User: The target is a putative quinol monooxygenase from Actinomycetes: MAMPITAMLMLYIRPECREAFIEAVGEVLLQAREEPGCLFLHAQEVVDEPGTFVLLERWRDLEEYRDVVLQQEYFKSYLELSESMYAKPRVVTVLNPVA
The starting nanobody is: QVQLVESGGGSVQAGGSLRLSCAASGKEGSIVAMGWFRQAPGKEREGVAALNFFTGKKYYADSVKGRFTVSLDNAKNTVYLQMNSLKPEDTALYYCAAGQKLVDHMLPPEDFKYWGQGTQVTVSA

Predicted structure:
């Protein structure tokens, strides 16, 4: 049985990398939204905190995301590129949908 | 509920290898991290290795880098800890743990909700 997952990601980007990150995340999300298992992906920046981003995502099946989507070259390329941009470790929080 | 069952512990001479396994069962769909911890007598539980399922990143304590490898077998819902070049200092009760929150580094024990019973690893000089 599929195991849907909803997650919030807090991303903390170094000031000098902000514009490069916005471009990189924009590109990866365009491709990721085409994945059959992607239910939604949204990226926002915290008001008055340049470089602090919030991603809201829901995937139809965590194992599919982990074993298929994360293994796509476009996703690996994004993860590798963005790794050098973080000012501090990102945080992933699993959410229960309530409404 | 998530149940975690460790196996693979035992006794080995220094320089040897062991492979620990942790099988997860139950409602594990919301688990996004699994890790290995260890506790020697009279010491606090410490993180050994962890796997972030959402980013694919692996984390290791400095004391085990280059010697230990964490991996996941998705088909069996099983996490492994391959331990090579074992030292007497690695002697401890090893625990598998699982959690629903990730920080992109070695997580403290309080961030993990589910724990196994532990499997003993003993390394003799």
């Amino acid at each position: 049985m599929a195991m849907p997952i909803t997650a919030m990601l807090m991303l903390y980007i170094r000031p000098e990398c902000r514009e490069a990150f916005i471009e990189a995340v924009g590109e990866v999300l365009l491709q990721a939204r085409e994945e059959p298992g992607c239910l939604f992906l949204h990226a926002q920046e915290v008001v008055d905190e340049p470089g602090t981003f919030v991603l809201l995502e829901r995937w139809r099946d965590l194992e599919e995301y982990r074993d298929v989507v994360l293994q796509q070259e476009y996703f690996k390329s994004y993860l590798e590129l963005s790794e050098s941009m973080y000012a501090k470790p990102r945080v992933v929080t699993v959410l229960n949908p309530v409404a | 509920q998530v149940q975690l069952v460790e196996s693979g512990g035992g006794s080995v001479q220094a320089g040897g290898s062991l492979r620990l396994s942790c099988a997860a069962s139950g409602k594990e769909g919301s688990i996004v991290a699994m890790g290995w911890f260890r506790q020697a007598p009279g010491k606090e539980r410490e993180g050994v290795a962890a796997l972030n399922f959402f980013t694919g990143k692996k984390y290791y304590a400095d004391s085990v880098k280059g010697r230990f490898t964490v991996s996941l077998d998705n088909a069996k819902n099983t996490v492994y800890l391959q331990m090579n070049s074992l030292k007497p200092e690695d002697t401890a009760l090893y625990y598998c743990a699982a959690g629903q929150k990730l920080v992109d580094h070695m997580l403290p024990p309080e961030d993990f909700k589910y724990w196994g019973q532990g499997t003993q690893v003993t390394v003799s000089a």
Where do they meet?

Model: Mostly along the target's strands. Binder CDR3 runs beside target P89 to V92, while binder F54, in CDR2, sits among target I5, A7, L9, E57, Y65 and V92. Numbering is sequential, not an antibody scheme. All structures and binding effects here are predicted, not measured.

User: Do F53Q and D104Q make a better or worse binder?

Model: A worse one, by prediction. Binder F53 only grazes target R66, but D104 holds target R90 through a salt bridge and a backbone hydrogen bond. Neutral glutamine cannot keep that bridge, a possible cause, though no reliable pose emerges.

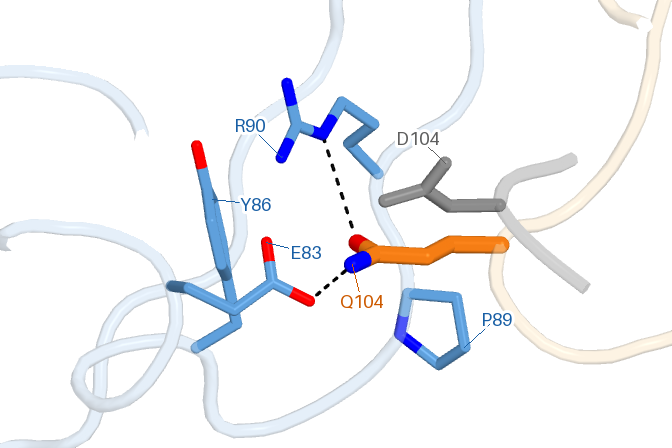
D104Q near target P89 and R90, with the old side chain gray, the new orange and target residues blue. The close-ups each come from a single predicted structure, whose polar contacts are dashed; the discussion ignores those that don't recur across predictions.

User: Are F53Y and F54H harmful or helpful to the complex?

Model: Harmful, as modelled. Tyrosine adds a hydroxyl at the interface's rim, and histidine is smaller and more polar than F54, which may suit its mostly hydrophobic pocket poorly. Their placement is uncertain.

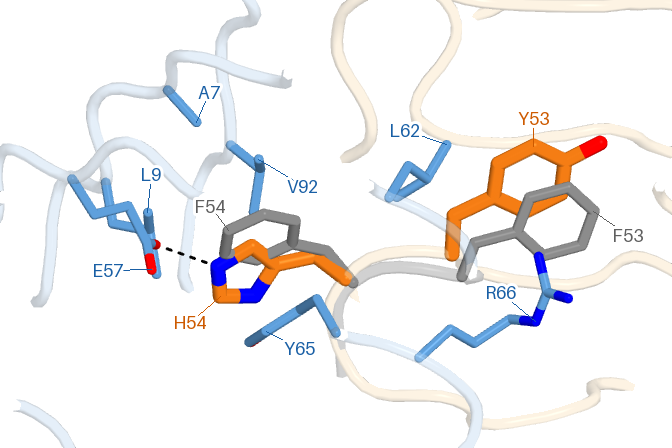
F54H and F53Y near target L9, Y65 and R66.

User: Do F54D and L102M bring stronger binding than the start?

Model: No, predicted binding weakens, with no dependable pose. Binder L102 bonds to target V92 through its backbone, which methionine could also do. Aspartate, however, would bury a negative charge near target E57.

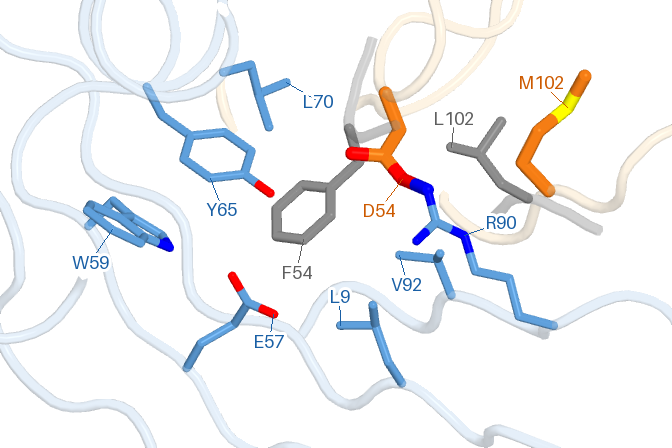
F54D and L102M near target E57, Y65 and V92.

User: Does the E28T, F53L, F54L design hold on more tightly?

Model: Seemingly not; its predicted grip loosens. Binder E28, in CDR1, merely brushes target M3. Leucine keeps both CDR2 positions hydrophobic but lacks phenylalanine's broad face, though the new contacts are unresolved.

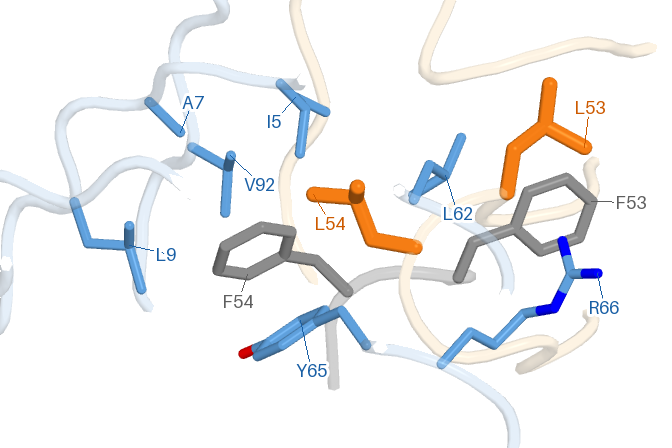
F54L and F53L near target I5, Y65 and R66.

User: Your verdict on F53D, F54I and Q100M: tighter, looser or the same?

Model: Looser, by computation. Binder Q100 has little contact with target V94 to lose, whereas branched isoleucine may fit the F54 pocket badly. No trustworthy pose confirms this.

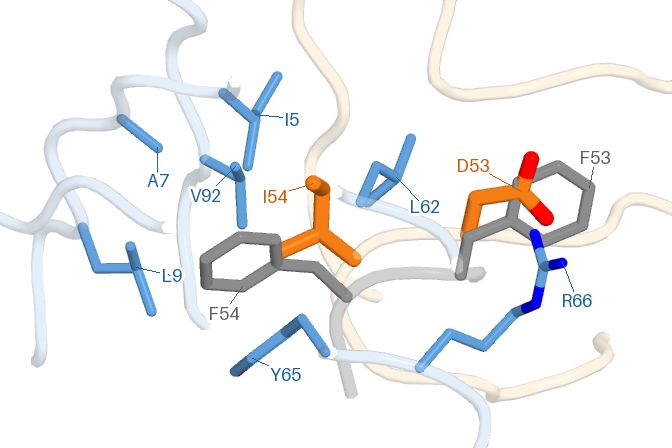
F54I and F53D near target L9, Y65 and R66.

User: Do L102V and D104Y make the binder better or worse?

Model: Better, in the prediction, so this becomes the current lead. Both positions keep their backbone bonds, to target V92 and R90 respectively, and both now pack against V92, perhaps offsetting the lost salt bridge. Binder F53 gains a backbone hydrogen bond to target R66, while binder H105 leaves target P89.

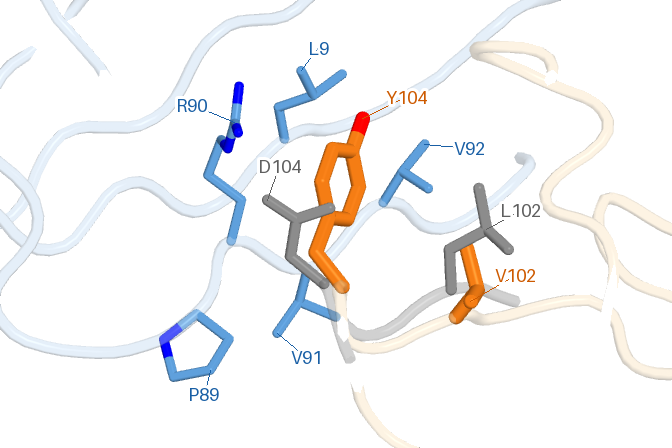
D104Y and L102V near target R90 and V92.

User: Do V32L, F54P and V102A help or harm that lead?

Model: They do great harm to predicted binding, and the pose is unclear. Binder V32 rests on target V92 and V94, and binder F54 and V102 also touch V92. All three substitutions disturb that cluster, and proline may also distort CDR2.

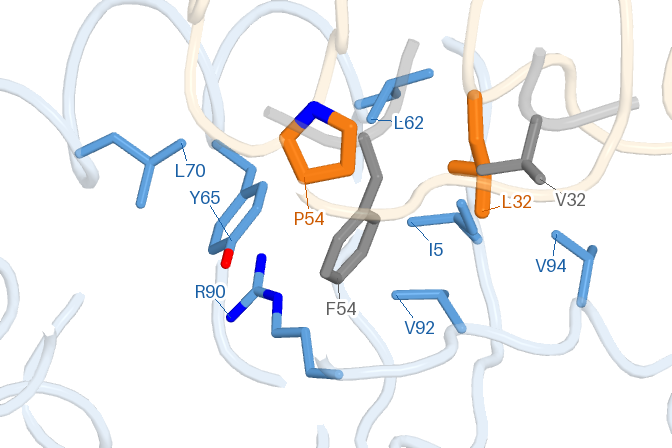
F54P and V32L near target Y65, V92 and V94.

User: Do S30F, F54Q and G56L strengthen binding?

Model: No, it is expected to weaken sharply. Binder S30 and G56 only skim target V94 and R66 respectively. Added bulk there, or polar glutamine in the pocket, could be responsible, but the design cannot be placed reliably.

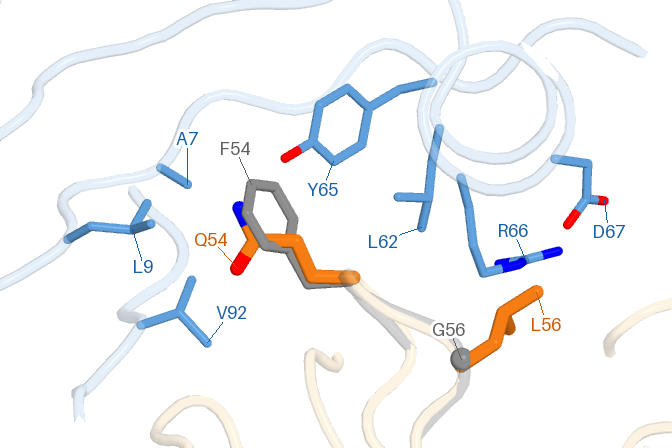
F54Q and G56L, overlaid on the earlier design's pose, near target Y65 and R66.

User: Does the F53V, F54L design grip more tightly?

Model: Apparently not; its modelled grip is far looser, with no settled pose. Valine could in principle retain the backbone bond to target R66, so I suspect the ring lost from the pocket.

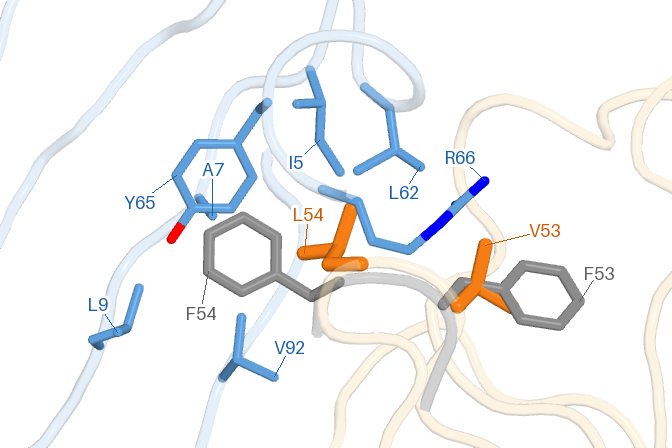
F54L and F53V, overlaid on the earlier design's pose, near target L9, Y65 and R66.

User: Tighter, looser or the same with F54L and V103T?

Model: Much looser, as predicted. Binder V103 lies against target P89 and V91, and threonine is similar in shape, which again points toward F54L. The new contacts remain unknown.

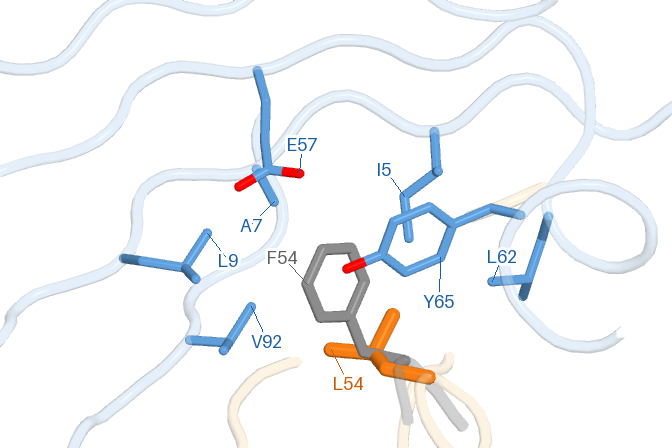
F54L near target I5, A7, L9 and Y65.

User: Is the binder better or worse with Q100Y and Y104D?

Model: Better by prediction, and both carry forward. Binder Y100 keeps glutamine's backbone bond to target V94 and adds packing there. Restored D104 trades tyrosine's packing and backbone bond for the salt bridge with target R90. Binder S30 also gains contacts with target P4 and I5. Neither substitution can be credited alone.

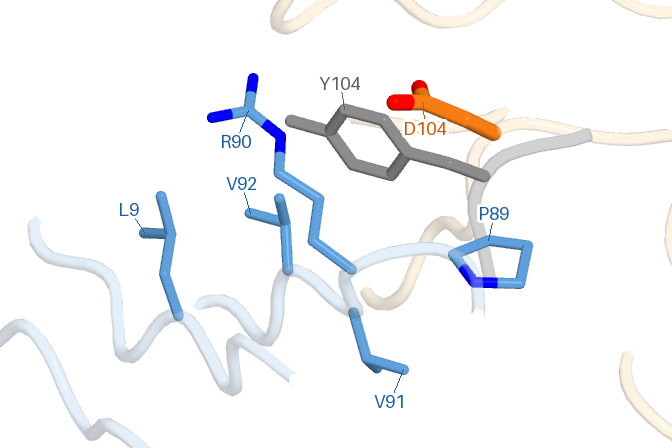
Y104D near target R90 and V92.

User: Are F54L and Y100W helpful or harmful?

Model: Very harmful, as computed. Leucine may underfill the pocket, and tryptophan may be too large where tyrosine meets target V94. Without a credible pose, both ideas are conjecture.

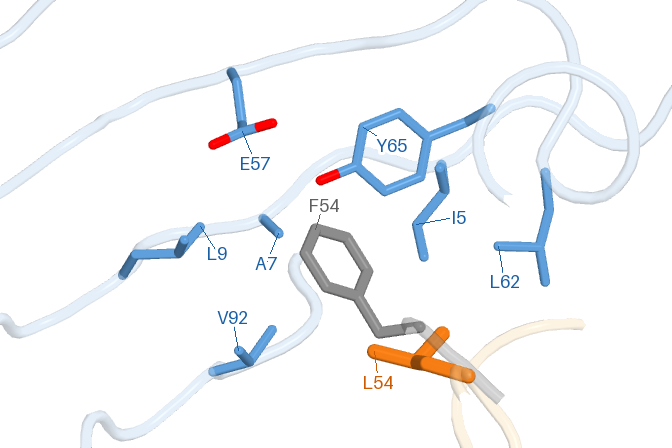
F54L near target L9, Y65 and V92.

User: Do S30N and Y100E give stronger binding than the current lead?

Model: No, predicted binding falls steeply. Binder N30 touches target V94, giving up serine's hydrogen bond to the target P4 backbone and its contact with I5. Binder E100 keeps the backbone bond but loses tyrosine's packing. Hydrogen bonds from binder F53 and N74 to target R66 and E63 also vanish, suggesting a wider shift.

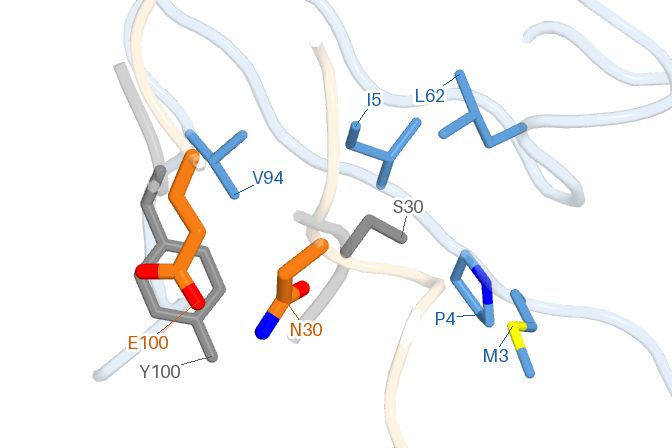
S30N and Y100E near target P4, I5 and V94.

User: Does the S30L, F53L, V103T design hold more tightly?

Model: Seemingly yes, by prediction, making it the current lead. Binder L30 exchanges serine's hydrogen bond for a hydrophobic patch of target M3, I5 and L62, a plausible but unisolated source of the gain. Binder L53 and T103 preserve their predecessors' contacts, and D104 regains its backbone bond and packing with target R90.

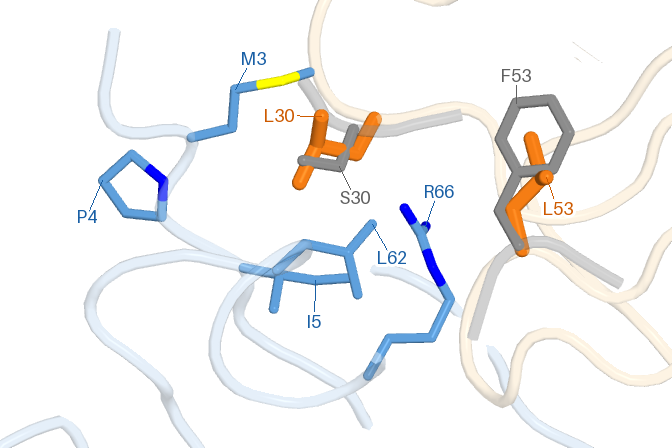
S30L and F53L near target M3, I5, L62 and R66.

User: What is the verdict on F54L with D104Y?

Model: Far looser, as modelled. Binder F54 reaches target I5, A7, L9, Y65 and V92, but leucine touches only V92, suggesting an underfilled pocket. Binder Y104 adds packing on target V92 but forfeits the salt bridge.

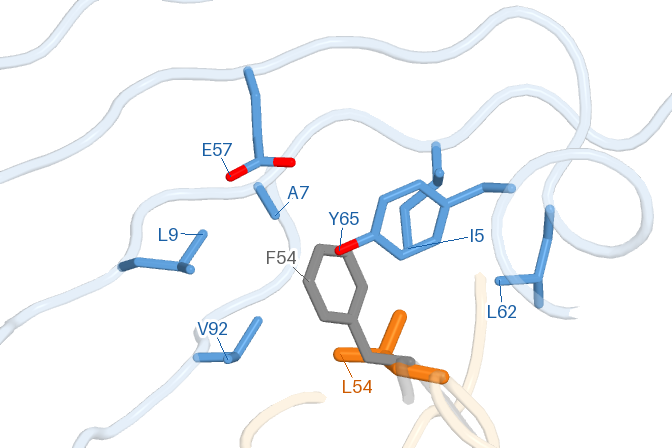
F54L near target I5, A7, L9, Y65 and V92.

User: Do L53F, Y100D and K101N make a better or worse binder?

Model: A much worse one, by prediction. Binder F53 leans on target R66 without the backbone bond, and N101 trades lysine's packing on target V91 for a hydrogen bond and packing with T93. Binder D100 keeps its backbone bond but puts charge against hydrophobic target V94. Binder V102 and T103 lose packing on target V92 and V91, which may outweigh new CDR2 contacts.

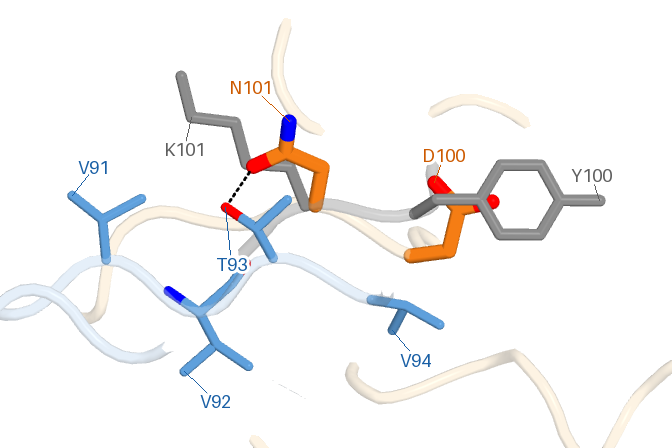
Y100D and K101N near target V91, T93 and V94.

User: Which design is best overall?

Model: The one carrying S30L, F53L, Q100Y, L102V and V103T: QVQLVESGGGSVQAGGSLRLSCAASGKEGLIVAMGWFRQAPGKEREGVAALNLFTGKKYYADSVKGRFTVSLDNAKNTVYLQMNSLKPEDTALYYCAAGYKVTDHMLPPEDFKYWGQGTQVTVSA
It is predicted to bind far better than the start, with moderate confidence in its interface.

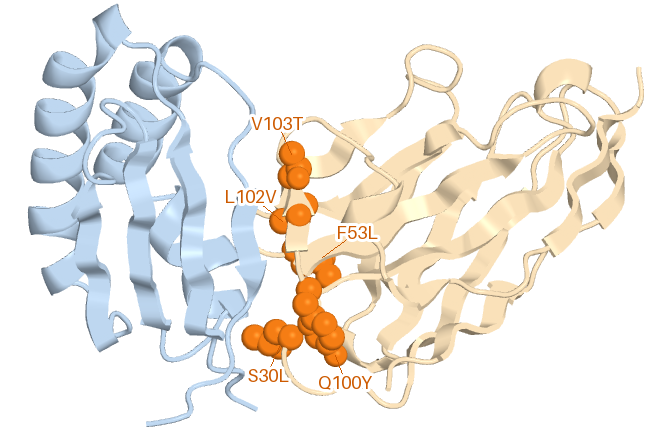
The final complex, with the target pale blue, the binder pale orange and side chains that differ from the start as orange spheres.

User: What does this target want from a binder?

Model: The predictions favor phenylalanine at binder position 54, filling the pocket of target I5, A7, L9, Y65 and V92. They also favor a CDR3 whose positions 100, 102 and 104 pair backbone to backbone with target V94, V92 and R90. Tyrosine, valine and aspartate serve there, the aspartate adding a salt bridge, although tyrosine at 104 also appears in an improved design. Leucine at binder position 30 suits the patch around target M3, I5 and L62, while position 53 accepts leucine and 103 threonine.

Above all, they argue against replacing F54: every design that does so fares worse, even with leucine, though always alongside other substitutions. More tentatively, avoid acidic residues at binder position 100 and changes that pull CDR3 off target V91 and V92.